How side chains shape a predicted minibinder interface on an EFTu/EF1A C-terminal domain protein

The target is a translation elongation factor EFTu/EF1A C-terminal domain-containing protein from Leifsonia, and the binder is a minibinder of 66 residues.

Target sequence: MRVQSIRATVRLLPGGRRSPVSLDRGYRPHLVVTDGDPLGVVIRGVGRARLEPGGDEVEVLVELPYDIDYGALVPGATFSVREGPNVIGTGIVLRRRPSER

Starting binder sequence: MMSKEEYDRIYFRLYSKKMRAYEAGADEAYVQKLHDALIPLIADYKRYRRGEVSAEVVRRLGRQYL

Structure prediction before any mutation:
Amino acid sequence: MRVQSIRATVRLLPGGRRSPVSLDRGYRPHLVVTDGDPLGVVIRGVGRARLEPGGDEVEVLVELPYDIDYGALVPGATFSVREGPNVIGTGIVLRRRPSER
Amino acid sequence: MMSKEEYDRIYFRLYSKKMRAYEAGADEAYVQKLHDALIPLIADYKRYRRGEVSAEVVRRLGRQYL
Repeated sequence: MRVQSIRATVRLLPGGRRSPVSLDRGYRPHLVVTDGDPLGVVIRGVGRARLEPGGDEVEVLVELPYDIDYGALVPGATFSVREGPNVIGTGIVLRRRPSER
Repeated sequence: MMSKEEYDRIYFRLYSKKMRAYEAGADEAYVQKLHDALIPLIADYKRYRRGEVSAEVVRRLGRQYL
């Protein structure tokens, strides 16, 4: 089965997490656009293997594996990265693409 | 009857269980399984809000994974 994906940039907020996020294994947060529902995704690295709290934005691959409505994730859309109740990062959709895998 | 607070408690507990497993280096398939479980939980709560299912459907799903 082919998994839809997007390219995005993500930045972790300085006060959000105490530790970096490793992208060596899939990172599984929820993304939220405006007041939308949390959208389950898998984030993987495209070069850098780590997101640092308070660091620069990093380009990532965001896999959209579920049969839910990801329609809000259009190019230019901003989203929050959420871990449960906590907003720990922000991002911007660069482009939407069919899975290359 | 299920309040937003009761639902949030189930959602946050399941999410926390997933994140603790991820941070501890648990098998990726196990972390994925917990990530998958959040999909029907969110969907069933929305159906509950629309009057389509009872609160027990949502609670049972929480109990299954917690």

Nothing here was measured in a laboratory: the structures were computed, and each effect was called from how favorably a structure prediction model rated the interface.

The first mutant carried one change, Y22F, in the binder's helix 1. In the starting design, Y22 packed on the target's Y27 and its side chain hydrogen-bonded to the backbone of the target's S22. By the model, this mutant was much less likely to bind, so the starting design remained the running best. F22 still packed on Y27 and added V21, but without a hydroxyl it could not keep the hydrogen bond. That loss may have contributed, though it seems small for so large a drop.

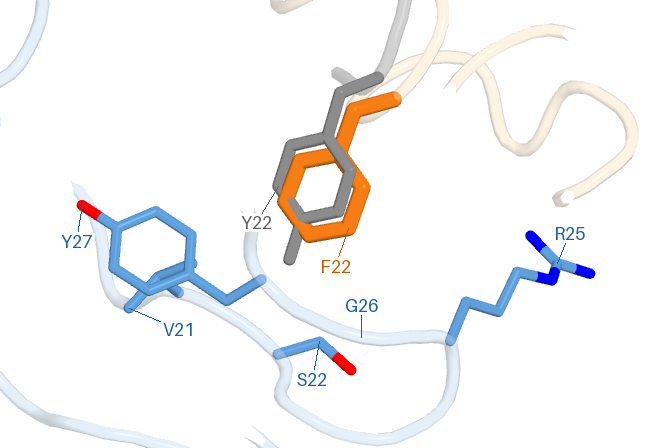
The Y22F change near the target's V21, S22 and Y27, with the old side chain in gray, the new one in orange and the target's residues in blue. These views use one predicted model apiece and draw its polar contacts as dashes; only those that persist from model to model count as bonds in the text.

The second mutant combined Q32N, H35Q and I39A, all in helix 2. Q32 hydrogen-bonded to the target's R28 and Y66, H35 packed on R28, G40 and Y66 while bonding to V41's backbone, and I39 packed on Y66 and I68. The trio was expected to reduce affinity greatly, and the running best stood. The model could not settle on a position for the mutant at the target. All three replacements were smaller or lacked an aromatic ring, which probably thinned the packing, but the changes cannot be judged separately.

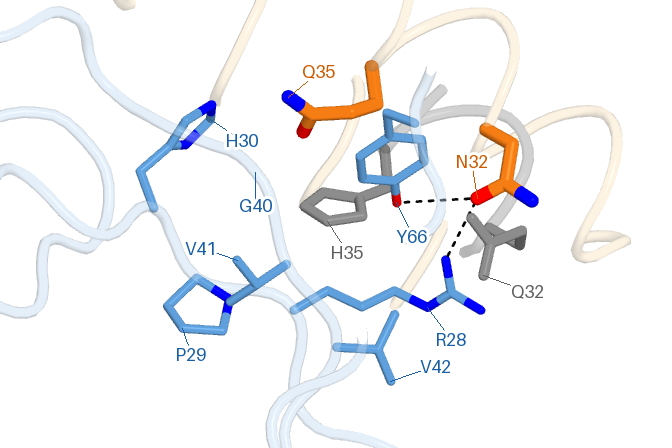
The Q32N and H35Q changes near the target's R28, G40, V41 and Y66.

Next came K18E in helix 1 with A26G in the loop between the helices. K18's side chain hydrogen-bonded to the backbone of the target's R28, and A26 used its own backbone to bond with the target's R25. Predicted binding fell sharply, and the pair was dropped. No reliable placement emerged. E18 reverses the charge of the side chain that had held R28's backbone, a plausible source of trouble, although A26G may have shared in it.

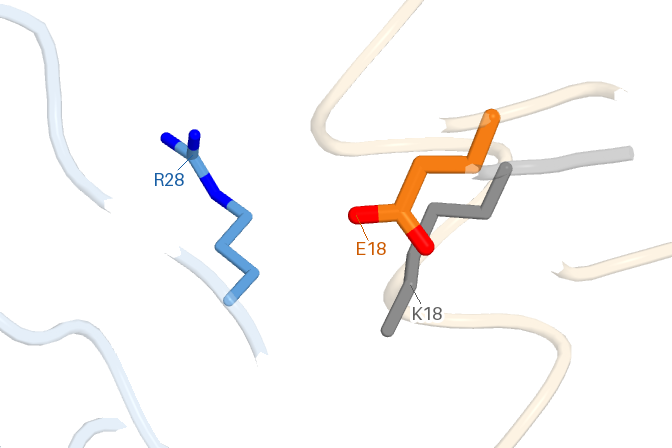
The K18E change near the target's R28.

I39V was then tried alone. I39, in helix 2, packed on the target's Y66 and I68. This mutant was more likely to bind, by the model, and became the running best. V39 kept Y66 but gave up I68, while the binder's Y15 gained a hydrogen bond to the backbone of the target's R28. Perhaps the slightly smaller side chain let the helices settle better, but the contacts alone do not prove it.

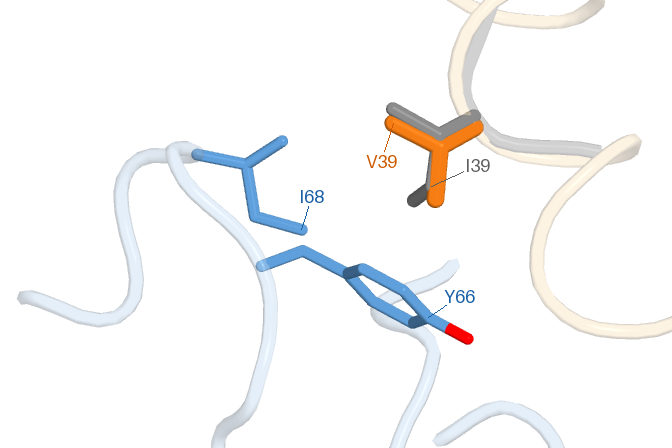
The I39V change near the target's Y66 and I68.

On that design, E23V in helix 1 was paired with Q32T in helix 2. E23 formed a salt bridge with the target's R17, and Q32 bonded to R28 and Y66 while packing on R28. The model expected a large loss of affinity, so V39 stayed in place without these additions. The mutant had no dependable position on the target. V23 has no charge to offer R17, a likely cost, but the share due to T32 is unknown.

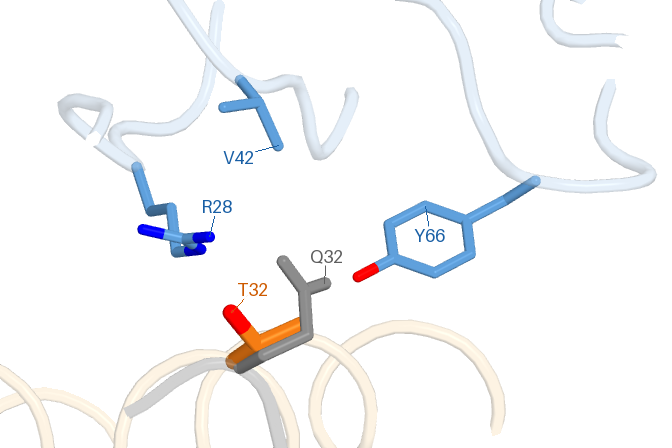
The Q32T change near the target's R28 and Y66, with the mutant laid onto the earlier design's pose.

Another mutant changed two helix 2 residues, E28Q and Q32D. E28 packed on the target's R28 and formed salt bridges with R28 and R44; Q32 bonded to R28 and Y66. It was much less likely to bind, by the model, and the running best was kept. Its placement was uncertain. Q28 is neutral, so it cannot form salt bridges with the two arginines, which may explain part of the loss; D32's part stays open.

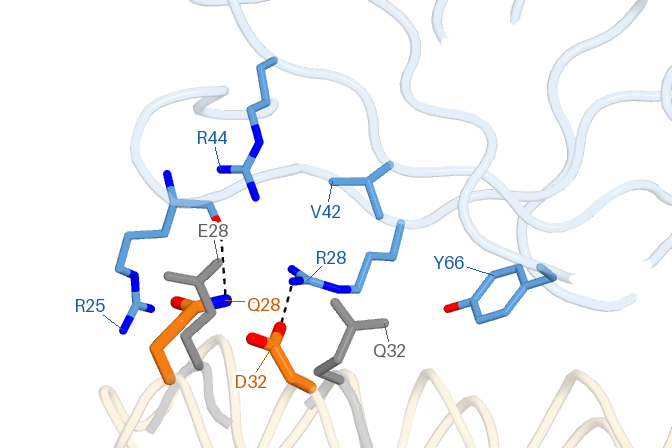
The E28Q and Q32D changes near the target's R28, R44 and Y66.

Y22F returned, now joined by E23D, both in helix 1. Y22 bonded through its side chain to S22's backbone and through its own backbone to R25, and packed on the target's Y27; E23 paired with the target's R17. This time the mutant was expected to enhance affinity, and both changes were carried forward. F22 packed on V21 and Y27, and D23 kept the salt bridge, as its retained negative charge would allow. Y15 gained hydrogen bonds to H30 and its backbone, and M19 packed on E83, while Y11 lost its contacts with H30 and G84. Why F22 fared well here but not alone is not clear from the contacts.

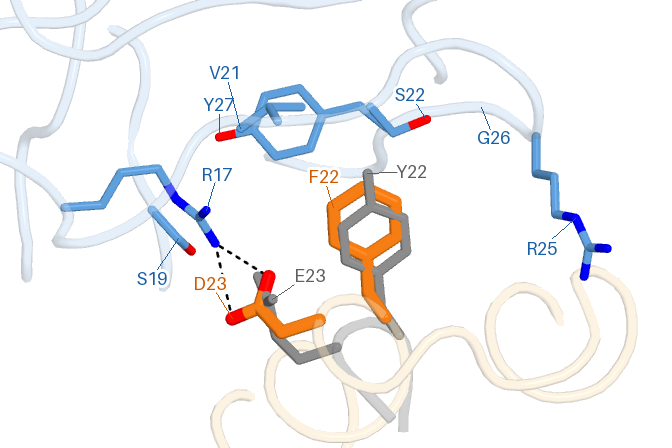
The Y22F and E23D changes near the target's R17, V21, S22, R25 and Y27.

The following mutant joined F12Y and K18R in helix 1 to E28D in helix 2. F12 packed on the target's G84 and P85, K18 bonded to R28's backbone, and E28 packed on R25 and R28 with salt bridges to R28 and R44. Predicted affinity dropped steeply, and none of the three was adopted. The model gave no trustworthy pose. D28 keeps the negative charge but is shorter, so it may reach the arginines less well; the trio does not show which change mattered.

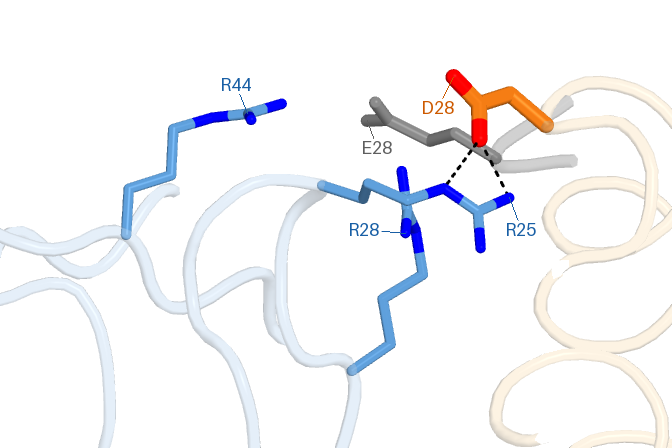
The E28D change near the target's R25, R28 and R44.

I10L and F12D in helix 1 were then combined with P40G in helix 2. Neither I10 nor P40 had a steady contact with the target, whereas F12 packed on G84 and P85. The mutant was far less likely to bind, by the model, and the running best was unchanged. It could not be placed with confidence. D12 put a charge where an aromatic ring had packed on P85, a probable problem, though the other two changes were not excluded.

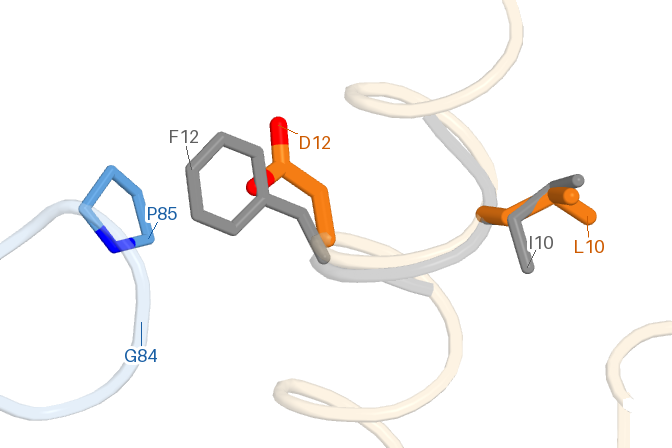
The I10L and F12D changes near the target's G84 and P85, with the mutant laid onto the earlier design's pose.

Three helix 1 changes followed together: Y15H, M19R and F22A. Y15 packed on the target's H30, E83 and G84 and bonded to H30 and the backbones of H30 and R82; M19 packed on E83; F22 packed on V21 and Y27. The model predicted a large reduction in affinity, and the set was discarded. The predicted position was unreliable. A22 has no aromatic ring and little surface for packing on Y27, one likely loss among three that cannot be separated.

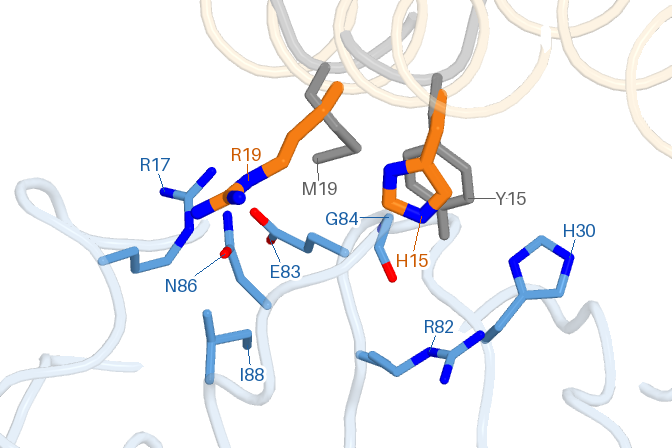
The Y15H and M19R changes near the target's H30, R82, E83 and G84, with the mutant laid onto the earlier design's pose.

I10L and P40G were tried again, this time with D44Q in helix 2. None of the old residues, I10, P40 or D44, touched the target steadily. This mutant was more likely to bind, by the model, and all three changes entered the running best. The new residues made no steady target contact either, but H35 now also packed on the target's G40. The benefit may have come through the binder's own fold, though the contacts do not show how, or which change supplied it.

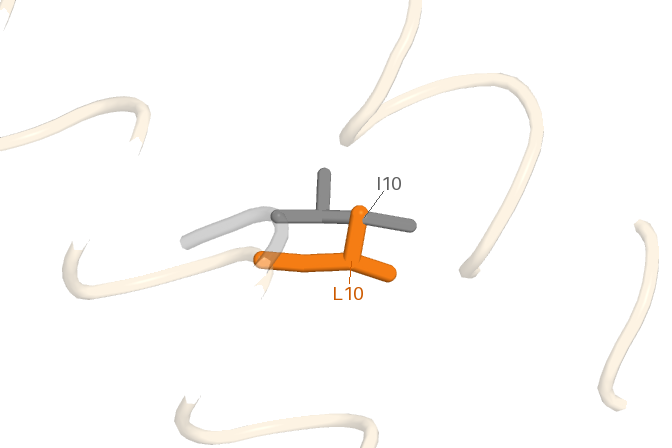
The I10L change, with no target residue close enough to be drawn.

Next, F12N and D23E in helix 1 were joined with H35L in helix 2. F12 packed on G84 and P85, D23 paired with the target's R17, and H35 packed on R28, G40 and Y66 while bonding to the backbones of R28 and V41. Affinity was expected to fall heavily, so the running best held. The model found no convincing placement. L35 cannot make side-chain hydrogen bonds, a likely handicap, but N12 and E23 came with it.

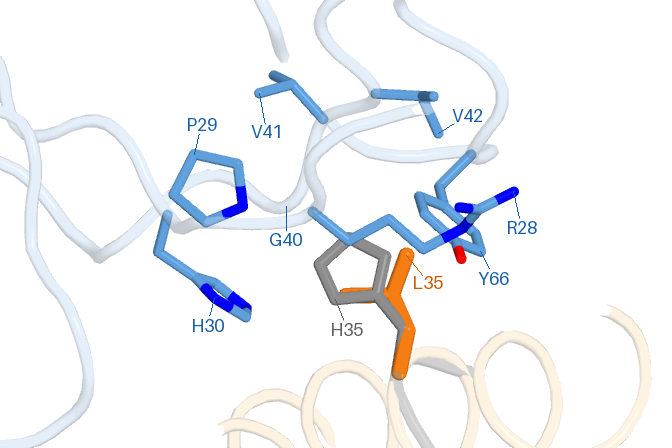
The H35L change near the target's R28, G40, V41 and Y66, with the mutant laid onto the earlier design's pose.

H35M tested that helix 2 position alone, starting from the same H35 contacts with R28, G40, V41 and Y66. Even singly, it was much less likely to bind, by the model, and H35 was retained. M35 still packed on R28, G40 and Y66, and added H30, but the hydrogen bonds to the backbones of R28 and V41 vanished, as did Q32's bond to Y66. Losing polar contacts probably outweighed the extra packing.

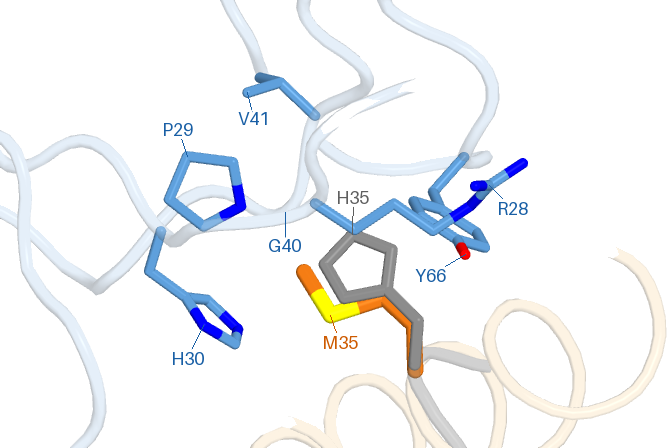
The H35M change near the target's R28, H30, G40, V41 and Y66.

E28R and H35Y, both in helix 2, made the next mutant. E28 held the target's R28 and R44 by salt bridges, and H35 made the packing and backbone bonds already described. The pair was expected to reduce affinity strongly and was not kept. No firm pose resulted. R28 on the binder sets a positive charge against the target's arginines, where repulsion is likely; Y35's own effect cannot be isolated.

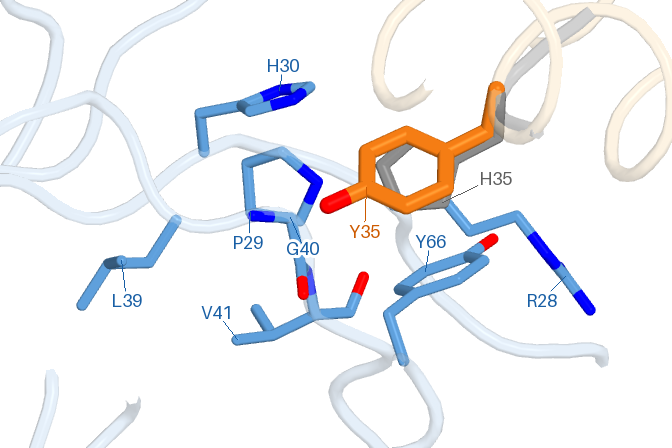
The H35Y change near the target's R28, G40, V41 and Y66, with the mutant laid onto the earlier design's pose.

F22Y restored the original helix 1 residue within the running best, where F22 packed on V21 and Y27. Predicted affinity was about unchanged, so F22 stayed. Y22 recovered the side-chain bond to S22's backbone and its own backbone bond to R25, and packed on R25 and Y27. E28 gained a bond to G26's backbone but lost its packing on R25. The added polar contacts perhaps only offset the lost packing on V21.

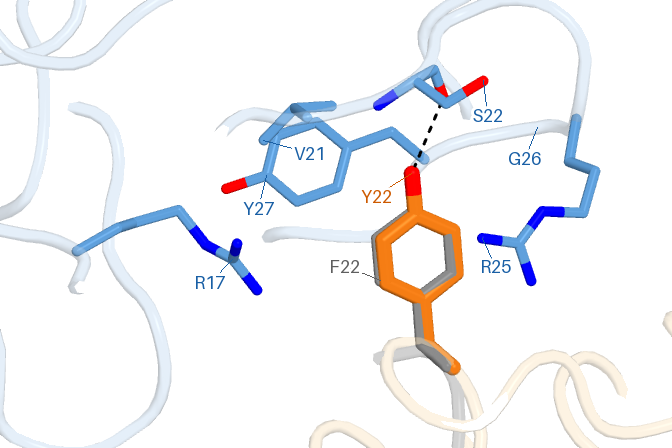
The F22Y change near the target's V21, S22, R25 and Y27.

M19F in helix 1 was then combined with L38M and V39A in helix 2. M19 packed on E83, L38 had only a marginal contact with H30, and V39 packed on Y66. The mutant was less likely to bind, by the model, a plain loss rather than a collapse, and the running best remained. F19 packed on Y27, R28 and E83, M38 on H30, and A39 still on Y66. Yet F12 lost G84 and P85, and Y15 lost its bond to H30's backbone. Perhaps the bulkier F19 disturbed its neighbors, but the three changes were not separated.

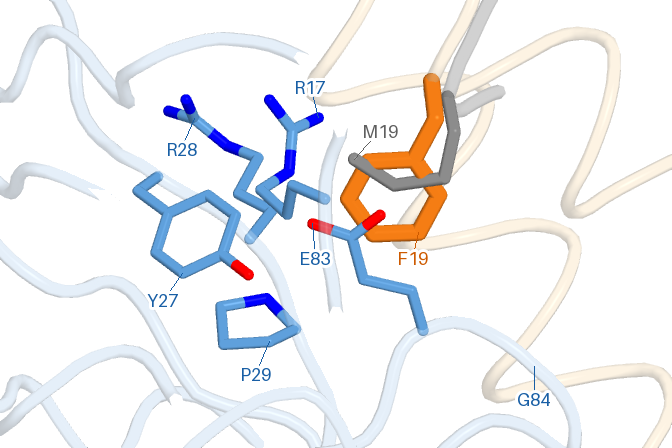
The M19F change near the target's Y27, R28 and E83.

F12Y was tested alone in helix 1, where F12 packed on the target's G84 and P85. The model expected essentially the same affinity, and F12 was kept. Y12 packed on the same two residues, consistent with the aromatic ring mattering more than the added hydroxyl.

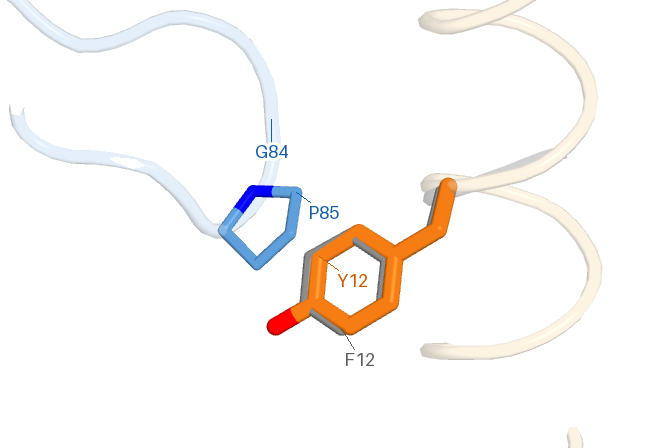
The F12Y change near the target's G84 and P85.

The overall best was therefore the running best with V39, F22, D23, L10, G40 and Q44, much more likely to bind than the starting design, by the model.

Final binder sequence: MMSKEEYDRLYFRLYSKKMRAFDAGADEAYVQKLHDALVGLIAQYKRYRRGEVSAEVVRRLGRQYL

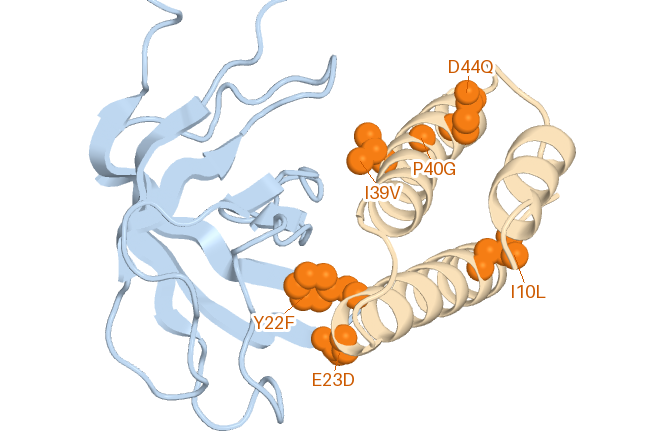
The whole final complex, with the target in pale blue, the binder in pale orange and the side chains that differ from the start as orange spheres.

For this target, the predictions favor a helix 1 with an aromatic residue at 12 for G84 and P85, where F and Y served equally, and another at 22 for Y27, where F and Y were again equal in the later design. Position 23 favors an acid facing R17. Y15, bonding to H30 and R82, and K18, bonding to R28's backbone, are best left alone, although their replacements were tested only in company.

In helix 2, H35 has the clearest case: its polar, ring-bearing side chain both packs and hydrogen-bonds, and M alone was predicted to be costly. E28 suits the arginines R28 and R44, and Q32 suits R28 and Y66; every mutant altering either fared badly, but always with other changes. At 39, V was favored over I against Y66, while A appeared only in losing combinations.

The predictions advise against removing the acid near the target's arginines, placing a positive charge there, or trading H35 for a purely greasy side chain. They also suggest that residues without target contacts can matter, and that a change should be judged in its context, as Y22F showed.